# Designing an antibody Fv against wheat ribosomal protein bL33c

Our target is the large ribosomal subunit protein bL33c of Triticum aestivum: MAKGKDVRIRVILECISCVRKGANEESTGISRYSTQKNRHNTPGQLEFKKFCRYCRKHTTHHEIKK

Our starting Fv, with heavy (HC) and light (LC) chains each numbered sequentially: VH: QVQLVQSGAEVKKPGSSVKVSCKASGYTFTSYTIEWVRQAPGQGLEWMGIINPGLDDMDYNQRFKGRVTITADESTSTAYMELSSLRSEDTAVYYCARVSRSYRPSLDLWGQGTLVTVSS VL: DIVMTQTPLSLSVTPGQPASISCRSSQSLLDSFGRNLLHWYLQKPGQSPQLLIYEASNRASGVPDRFSGSGSGTDFTLKISRVEAEDVGVYYCMQDFEHPPTFGQGTKLEIK

This is the structural model for those sequences.
């Protein structure tokens, strides 16, 4: 088995409150952060508290799928 | 009248700190976030960080992490930005700006700017 | 960080003539709701920056209709149909698609 288990990929985290507001109130921006994760050490989608400019406070940000 | 008025220009030595004030008037201070942006001579604008004075919740550009502290005082409707361990490349005009609460947030109100000169 | 590149860095325009400023981002600024999170600011001499255009093509309140914005994804343009003396200053594009917000290096517009 090769060394491919140590691959890091770039992922985008989006504020879930912004996405929810966008679905109901089309004028909301969406806070985004870029980060990296090890594909094998992080089997699920990332989730972090990050500052959201649009909610004006720290909110939960989820990794999005492309 | 709605305005942000900043403290006056400062001359600092390398290694020292500076604290710039930004006094808001004419609107509800705790209802808007304030962002800090700087502009080095002959250079573009650089985002430094943000504070929600109503929640005392703030965040910083990673480039400045460990050197910048942003605070607010509700009783005086004043935000502050402190930059420590000053270097010559920190010579810049420092702006505070309010983020609008309209349809799409933008920096709709700016302070007049504060020149900070770092020289030996 | 998303890098914003403006061209030209300066331009000199005869009054009444058009001007065009380009802004290119290192990655797409188009969000999942179809908005281009690219904004244009003007800093007149001795003044703080002021918003001109938001979301690529929308004029801010009080901005004359001789200013227009266009573009999508990574390539954006600010146009002034007929330059007036009051338009002198430095023009910046700015993105808030991905933290941290970043600005272009600026385009200085002068009257010749």

Nothing here is measured; all structures and effects on binding are a model's predictions.

## 1. HC T33D

We begin with HC T33D, replacing a CDR-H1 threonine that rests against target R56. The prediction is essentially unchanged, so we keep the starting design. The aspartate forms a salt bridge with R56, and nearby residues add hydrogen bonds, yet these bring no clear benefit.

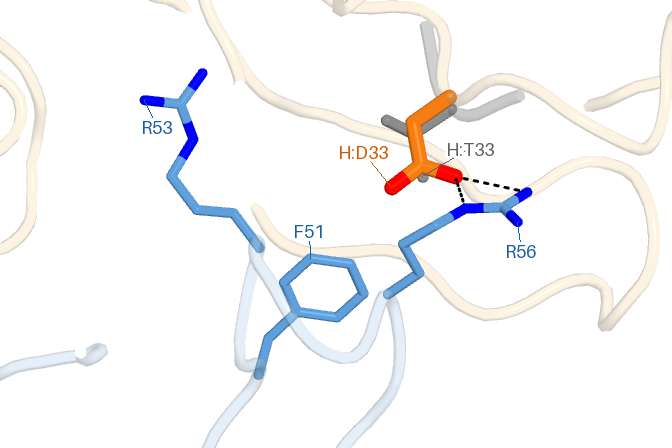
HC T33D near target F51, R53 and R56, with the old side chain gray, the new one orange and target residues blue. Dashes in these pictures mark polar contacts in a single prediction; only those that persist from model to model count as bonds in the text.

## 2. LC D31E

LC D31E lengthens a CDR-L1 side chain that only grazes target R32. This variant comes out behind in the prediction. The glutamate gains nothing, while LC Q27 and LC F33 lose their target contacts, so perhaps the loop is displaced.

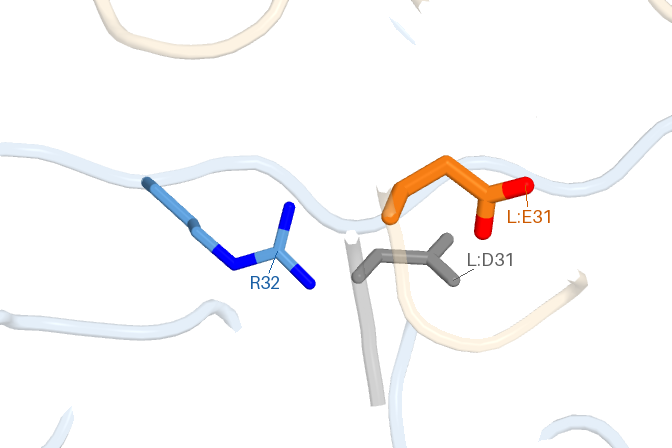
LC D31E beside target R32.

## 3. LC E98W and LC H99F

In CDR-L3, LC E98 makes a salt bridge with target R10, while LC H99 touches target Y33 and pairs backbones with target R32. Replacing both is predicted to be slightly damaging. Phenylalanine preserves the histidine's contacts. Tryptophan spreads across target I12 and R32 to S34, which may not repay the lost salt bridge.

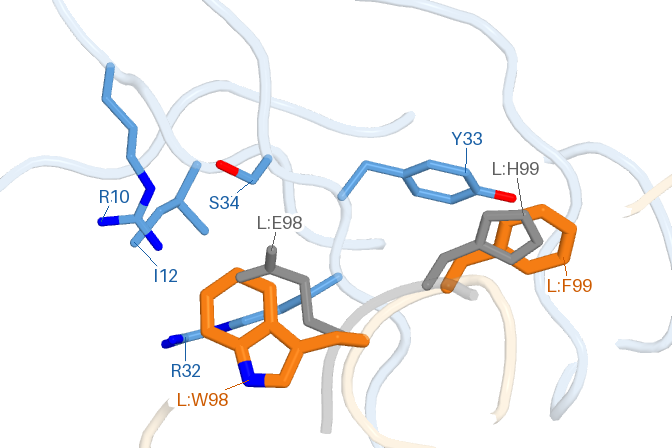
LC E98W and LC H99F with target R10, I12, R32, Y33 and S34.

## 4. HC T33D, HC V99S, HC P105N and LC H99F

Now we combine HC T33D and LC H99F with two CDR-H3 replacements, where HC V99 brushes target R53 and HC P105 lies against target Y54. The variant comes out slightly ahead in the prediction, and we carry all four forward.

HC D33 again pairs with target R56, HC N105 meets target R53, HC S99 makes no lasting contact, and LC F99 stays on target Y33. Since HC T33D alone is neutral, the gain probably needs something from the others, but we cannot say which.

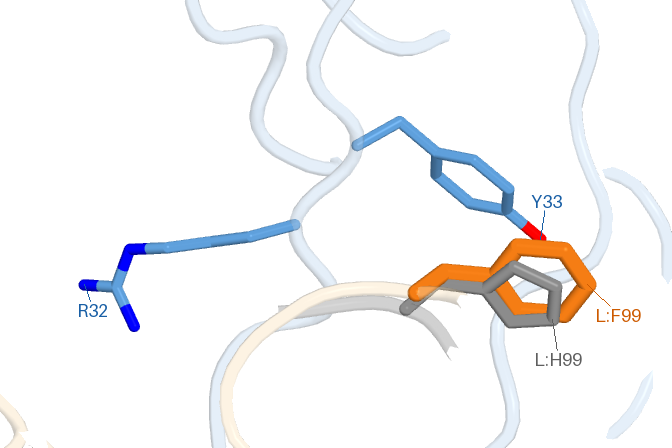
LC H99F beside target R32 and Y33.

## 5. LC E98G and LC F99V

Here we shrink two side chains. LC E98 engages target R10 and R32 to S34, and LC F99 contacts target R32 and Y33. The prediction puts this variant far behind the best design so far. Both positions lose their contacts, including the backbone pairing, and valine merely skims target R53. A flexible glycine may loosen the loop, though the valine could contribute.

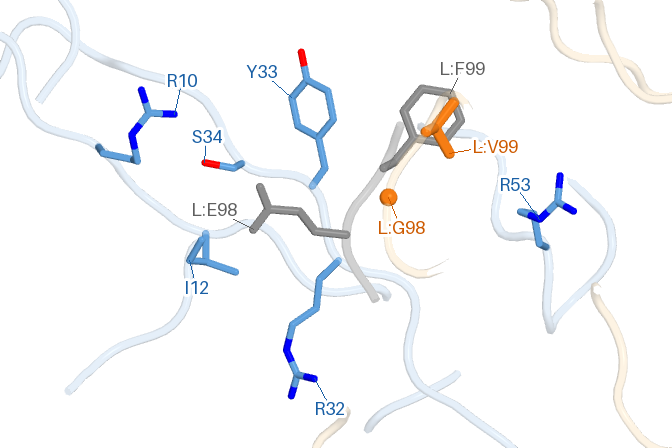
LC E98G and LC F99V near target R10, R32, Y33 and R53.

## 6. HC L55K and LC L37Y

HC L55, in CDR-H2, leans on target K57, while LC L37, in CDR-L1, hardly reaches target Y54. Together these replacements are predicted to be advantageous, and both join the best design so far.

The lysine simply stays against target K57. The tyrosine contacts target G29 and Y54 and hydrogen-bonds to the I30 backbone. Its longer reach is a plausible explanation, although neither replacement is tested alone.

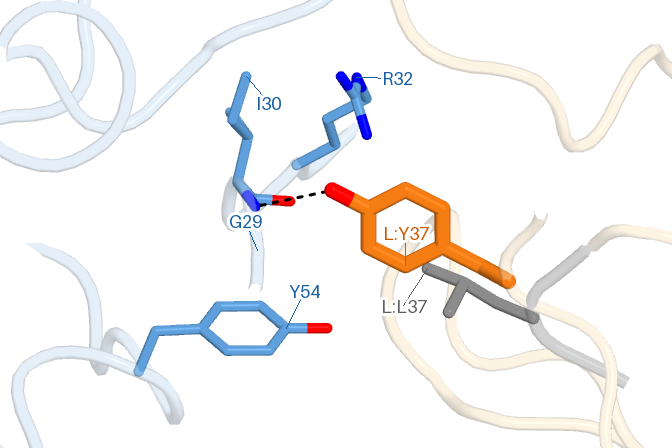
LC L37Y among target G29, I30, R32 and Y54.

## 7. HC S31W

HC S31W puts a large ring on a CDR-H1 residue whose backbone hydrogen-bonds to target R56. It is predicted to be severely damaging. The model can no longer place the Fv reliably, so we can only suspect that the bulk disrupts this loop's fit.

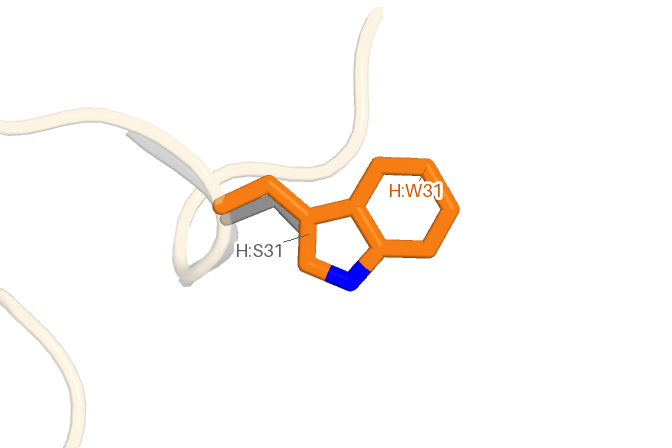
HC S31W, with the old binder overlaid on the new pose and no target residue near enough to draw.

## 8. LC F97W

What about enlarging the CDR-L3 ring that lies against target R32? LC F97W is predicted to be tolerated, without a gain, so phenylalanine stays. Tryptophan keeps the contact and adds a backbone hydrogen bond, suggesting that either aromatic face suits this arginine.

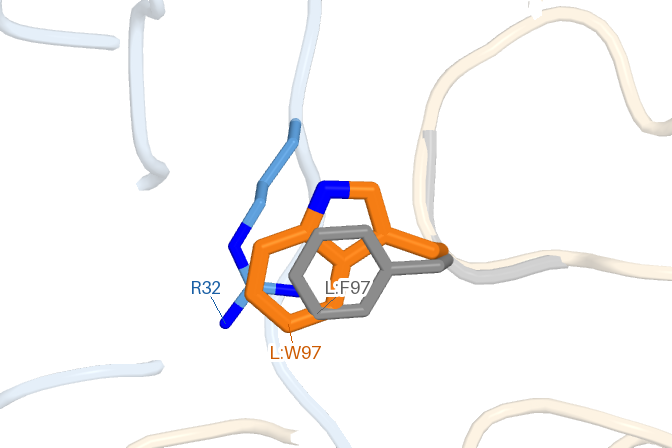
LC F97W beside target R32.

## 9. LC F99I

LC F99I removes the ring next to target Y33, at the residue that pairs backbones with target R32. The prediction is a tie, and we leave the design alone. Isoleucine preserves both interactions, so an aromatic ring seems unnecessary here.

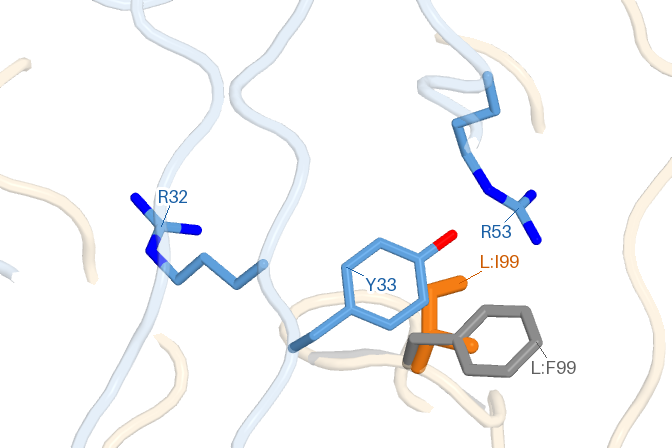
LC F99I with target R32, Y33 and R53.

## 10. HC D33M and LC E98W

Both old residues form salt bridges, HC D33 with target R56 and LC E98 with target R10. This variant falls far behind in the prediction. Methionine touches target F51, R53 and R56, and tryptophan again covers the patch around target Y33. Broader packing apparently cannot replace the two charge pairs, though we cannot divide the cost between them.

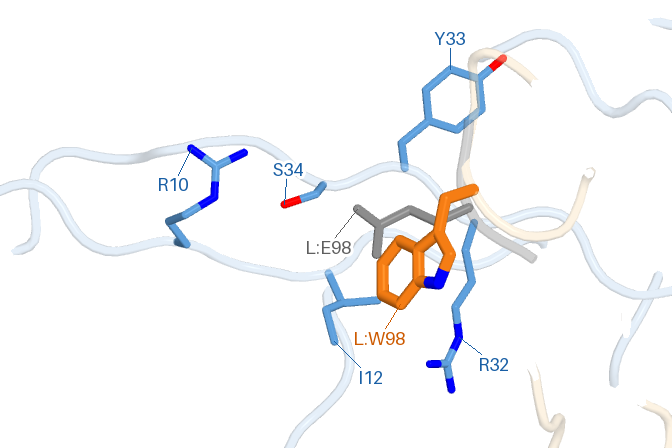
LC E98W with target R10, I12, R32, Y33 and S34.

## 11. LC F33Q and LC F99E

Next, two phenylalanines become polar: LC F33, against target G22, A23 and I30, and LC F99, against target Y33. The variant comes out level in the prediction and is not adopted. Glutamine hydrogen-bonds to the target G22 backbone, while glutamate keeps the backbone pairing and adds a salt bridge with target R53. These gains may offset the lost packing.

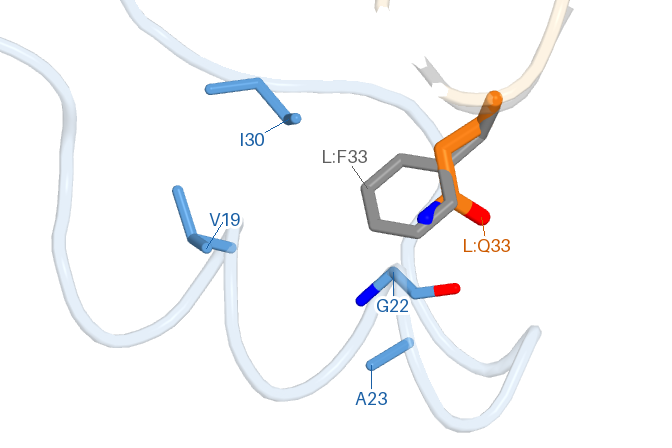
LC F33Q near target V19, G22, A23 and I30.

## 12. HC N52Q and HC N105Y

HC N52 hydrogen-bonds to both the backbone and side chain of target R56, and HC N105 bonds to target T28 and R53. Enlarging both is predicted to be very damaging. The new residues still touch the target, but of those bonds only the one from the HC Y105 backbone to R53 survives. Asparagine's short polar reach probably matters at one or both sites.

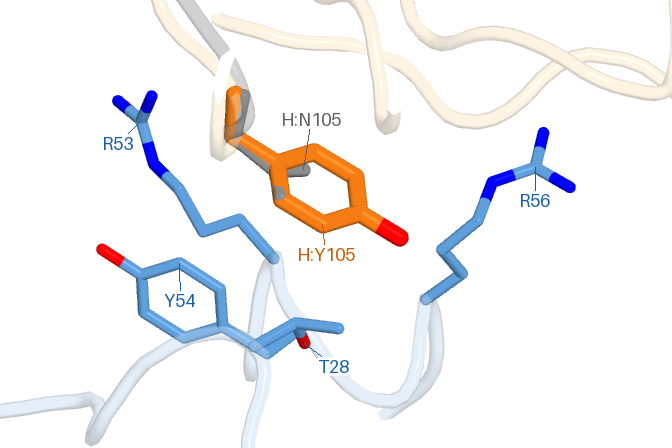
HC N105Y with target T28, R53, Y54 and R56.

## 13. HC T30E and LC F97E

Here we place acids near arginines: the HC T30 backbone bonds to target R56, and LC F97 rests on target R32. In the prediction, this pair lands far behind. There is no trustworthy pose to explain why, though losing the aromatic contact is one possibility.

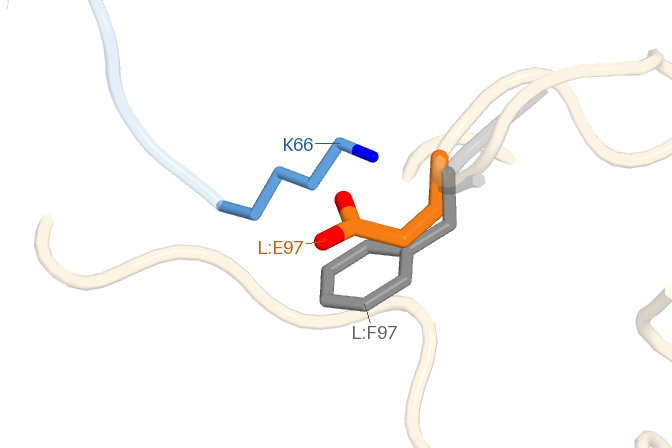
LC F97E and target K66, with the old binder overlaid on the new pose.

## 14. LC Y37K

LC Y37K replaces the tyrosine touching target G29, I30 and Y54. The prediction hardly moves, and we keep tyrosine. Lysine still reaches target Y54 and bonds to the T28 backbone instead, so a long side chain with a hydrogen-bond donor may be enough.

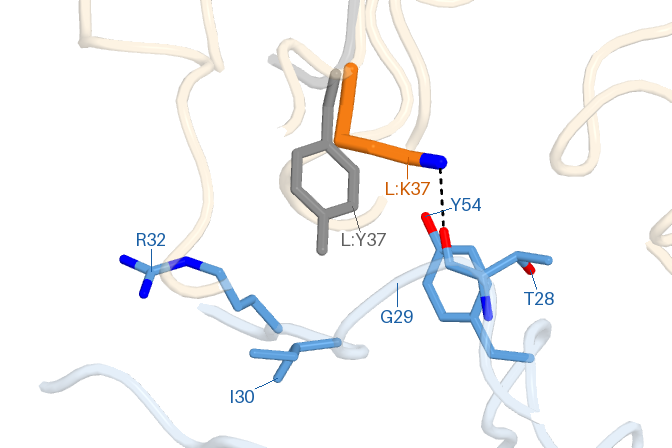
LC Y37K among target T28, G29, I30 and Y54.

## 15. HC R104G

HC R104G removes a CDR-H3 side chain that lies against target T28. It is predicted to be slightly advantageous, and we carry it forward. Glycine makes no stable contact, while LC R35 trades a bond to target S27 for packing against G29. These contacts do not really explain the gain; shedding positive charge near a basic target might help.

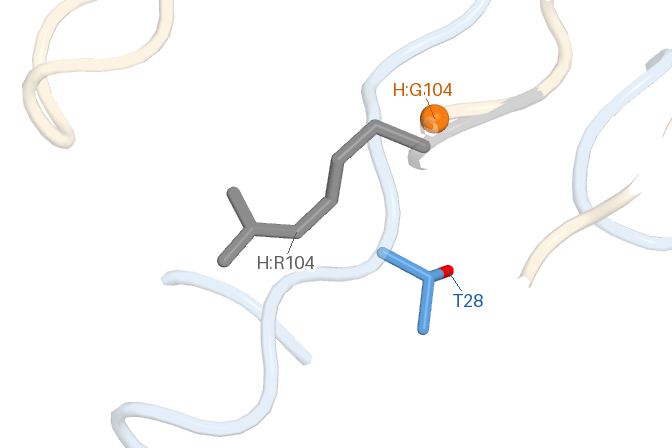
HC R104G beside target T28.

## 16. HC D33T and HC D57E

We revert HC D33, the partner of target R56, and lengthen HC D57, which touches target F51 and K57 and hydrogen-bonds to H58. This is predicted to be tolerated, and the best design so far stands. Threonine loses the salt bridge but still touches target R56, while glutamate keeps the H58 bonds. Again, that bridge looks dispensable.

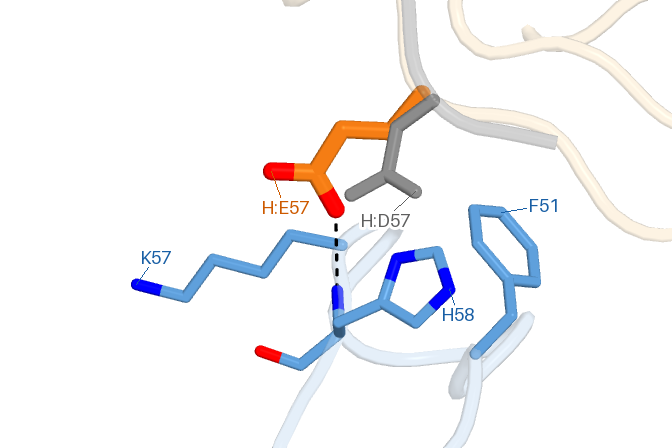
HC D57E with target F51, K57 and H58.

## 17. LC F97D and LC E98W

LC F97 lies on target R32 and LC E98 pairs with target R10; these replacements reverse the order of ring and acid. The variant comes out far behind in the prediction, with no dependable pose. We can infer that the placement of these groups matters, but cannot isolate either replacement.

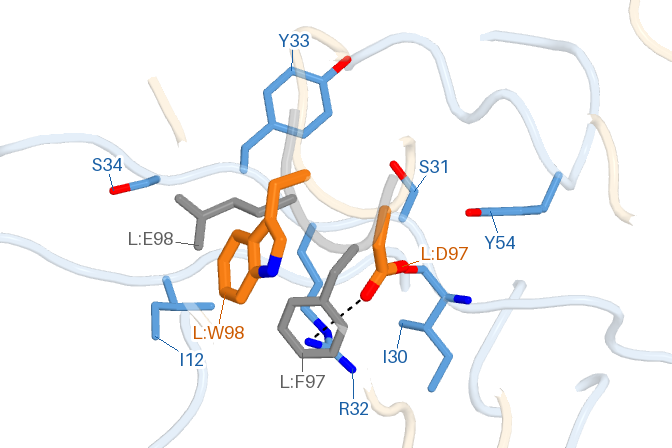
LC F97D and LC E98W near target I12, R32, Y33 and S34.

## What this target wants from a binder

The best design overall is variant 15: VH: QVQLVQSGAEVKKPGSSVKVSCKASGYTFTSYDIEWVRQAPGQGLEWMGIINPGKDDMDYNQRFKGRVTITADESTSTAYMELSSLRSEDTAVYYCARSSRSYGNSLDLWGQGTLVTVSS VL: DIVMTQTPLSLSVTPGQPASISCRSSQSLLDSFGRNYLHWYLQKPGQSPQLLIYEASNRASGVPDRFSGSGSGTDFTLKISRVEAEDVGVYYCMQDFEFPPTFGQGTKLEIK

It carries HC T33D, L55K, V99S, R104G and P105N, plus LC L37Y and H99F. It comes out far ahead of the start in the prediction, with a confidently modelled interface.

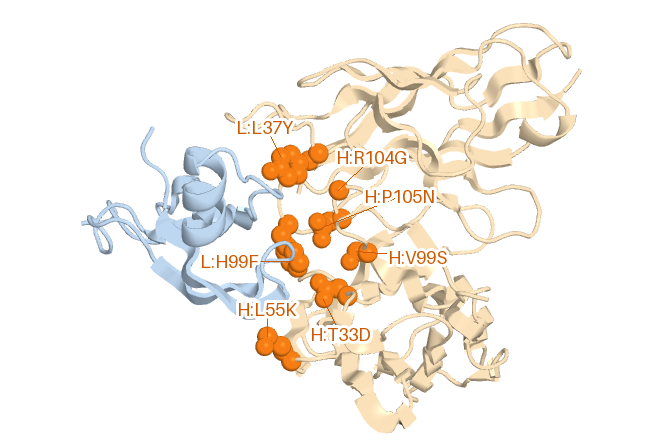
The final complex, with the target pale blue, the binder pale orange and side chains that differ from the start as orange spheres.

On the heavy chain, the predictions favor compact polar residues around target R53 and R56: HC E35, the asparagines HC N52 and HC N105, and aspartate or threonine at HC 33. The backbones of HC T30 and HC S31 also hold target R56. HC I50 covers target F51, and an acid at HC 57 bonds to target H58.

On the light chain, they favor an aromatic ring at LC 97 against target R32, glutamate at LC 98 facing target R10, and a long hydrogen-bond donor at LC 37. LC 99 accepts varied side chains that preserve its backbone pairing.

They argue against bulk at HC 31, a longer acid at LC 31, and enlarging both asparagines together. Every variant that removes LC E98 or puts an acid at LC 97 also falls behind, though always alongside another replacement. Even on this basic target, the predictions favor negative charge only in particular places.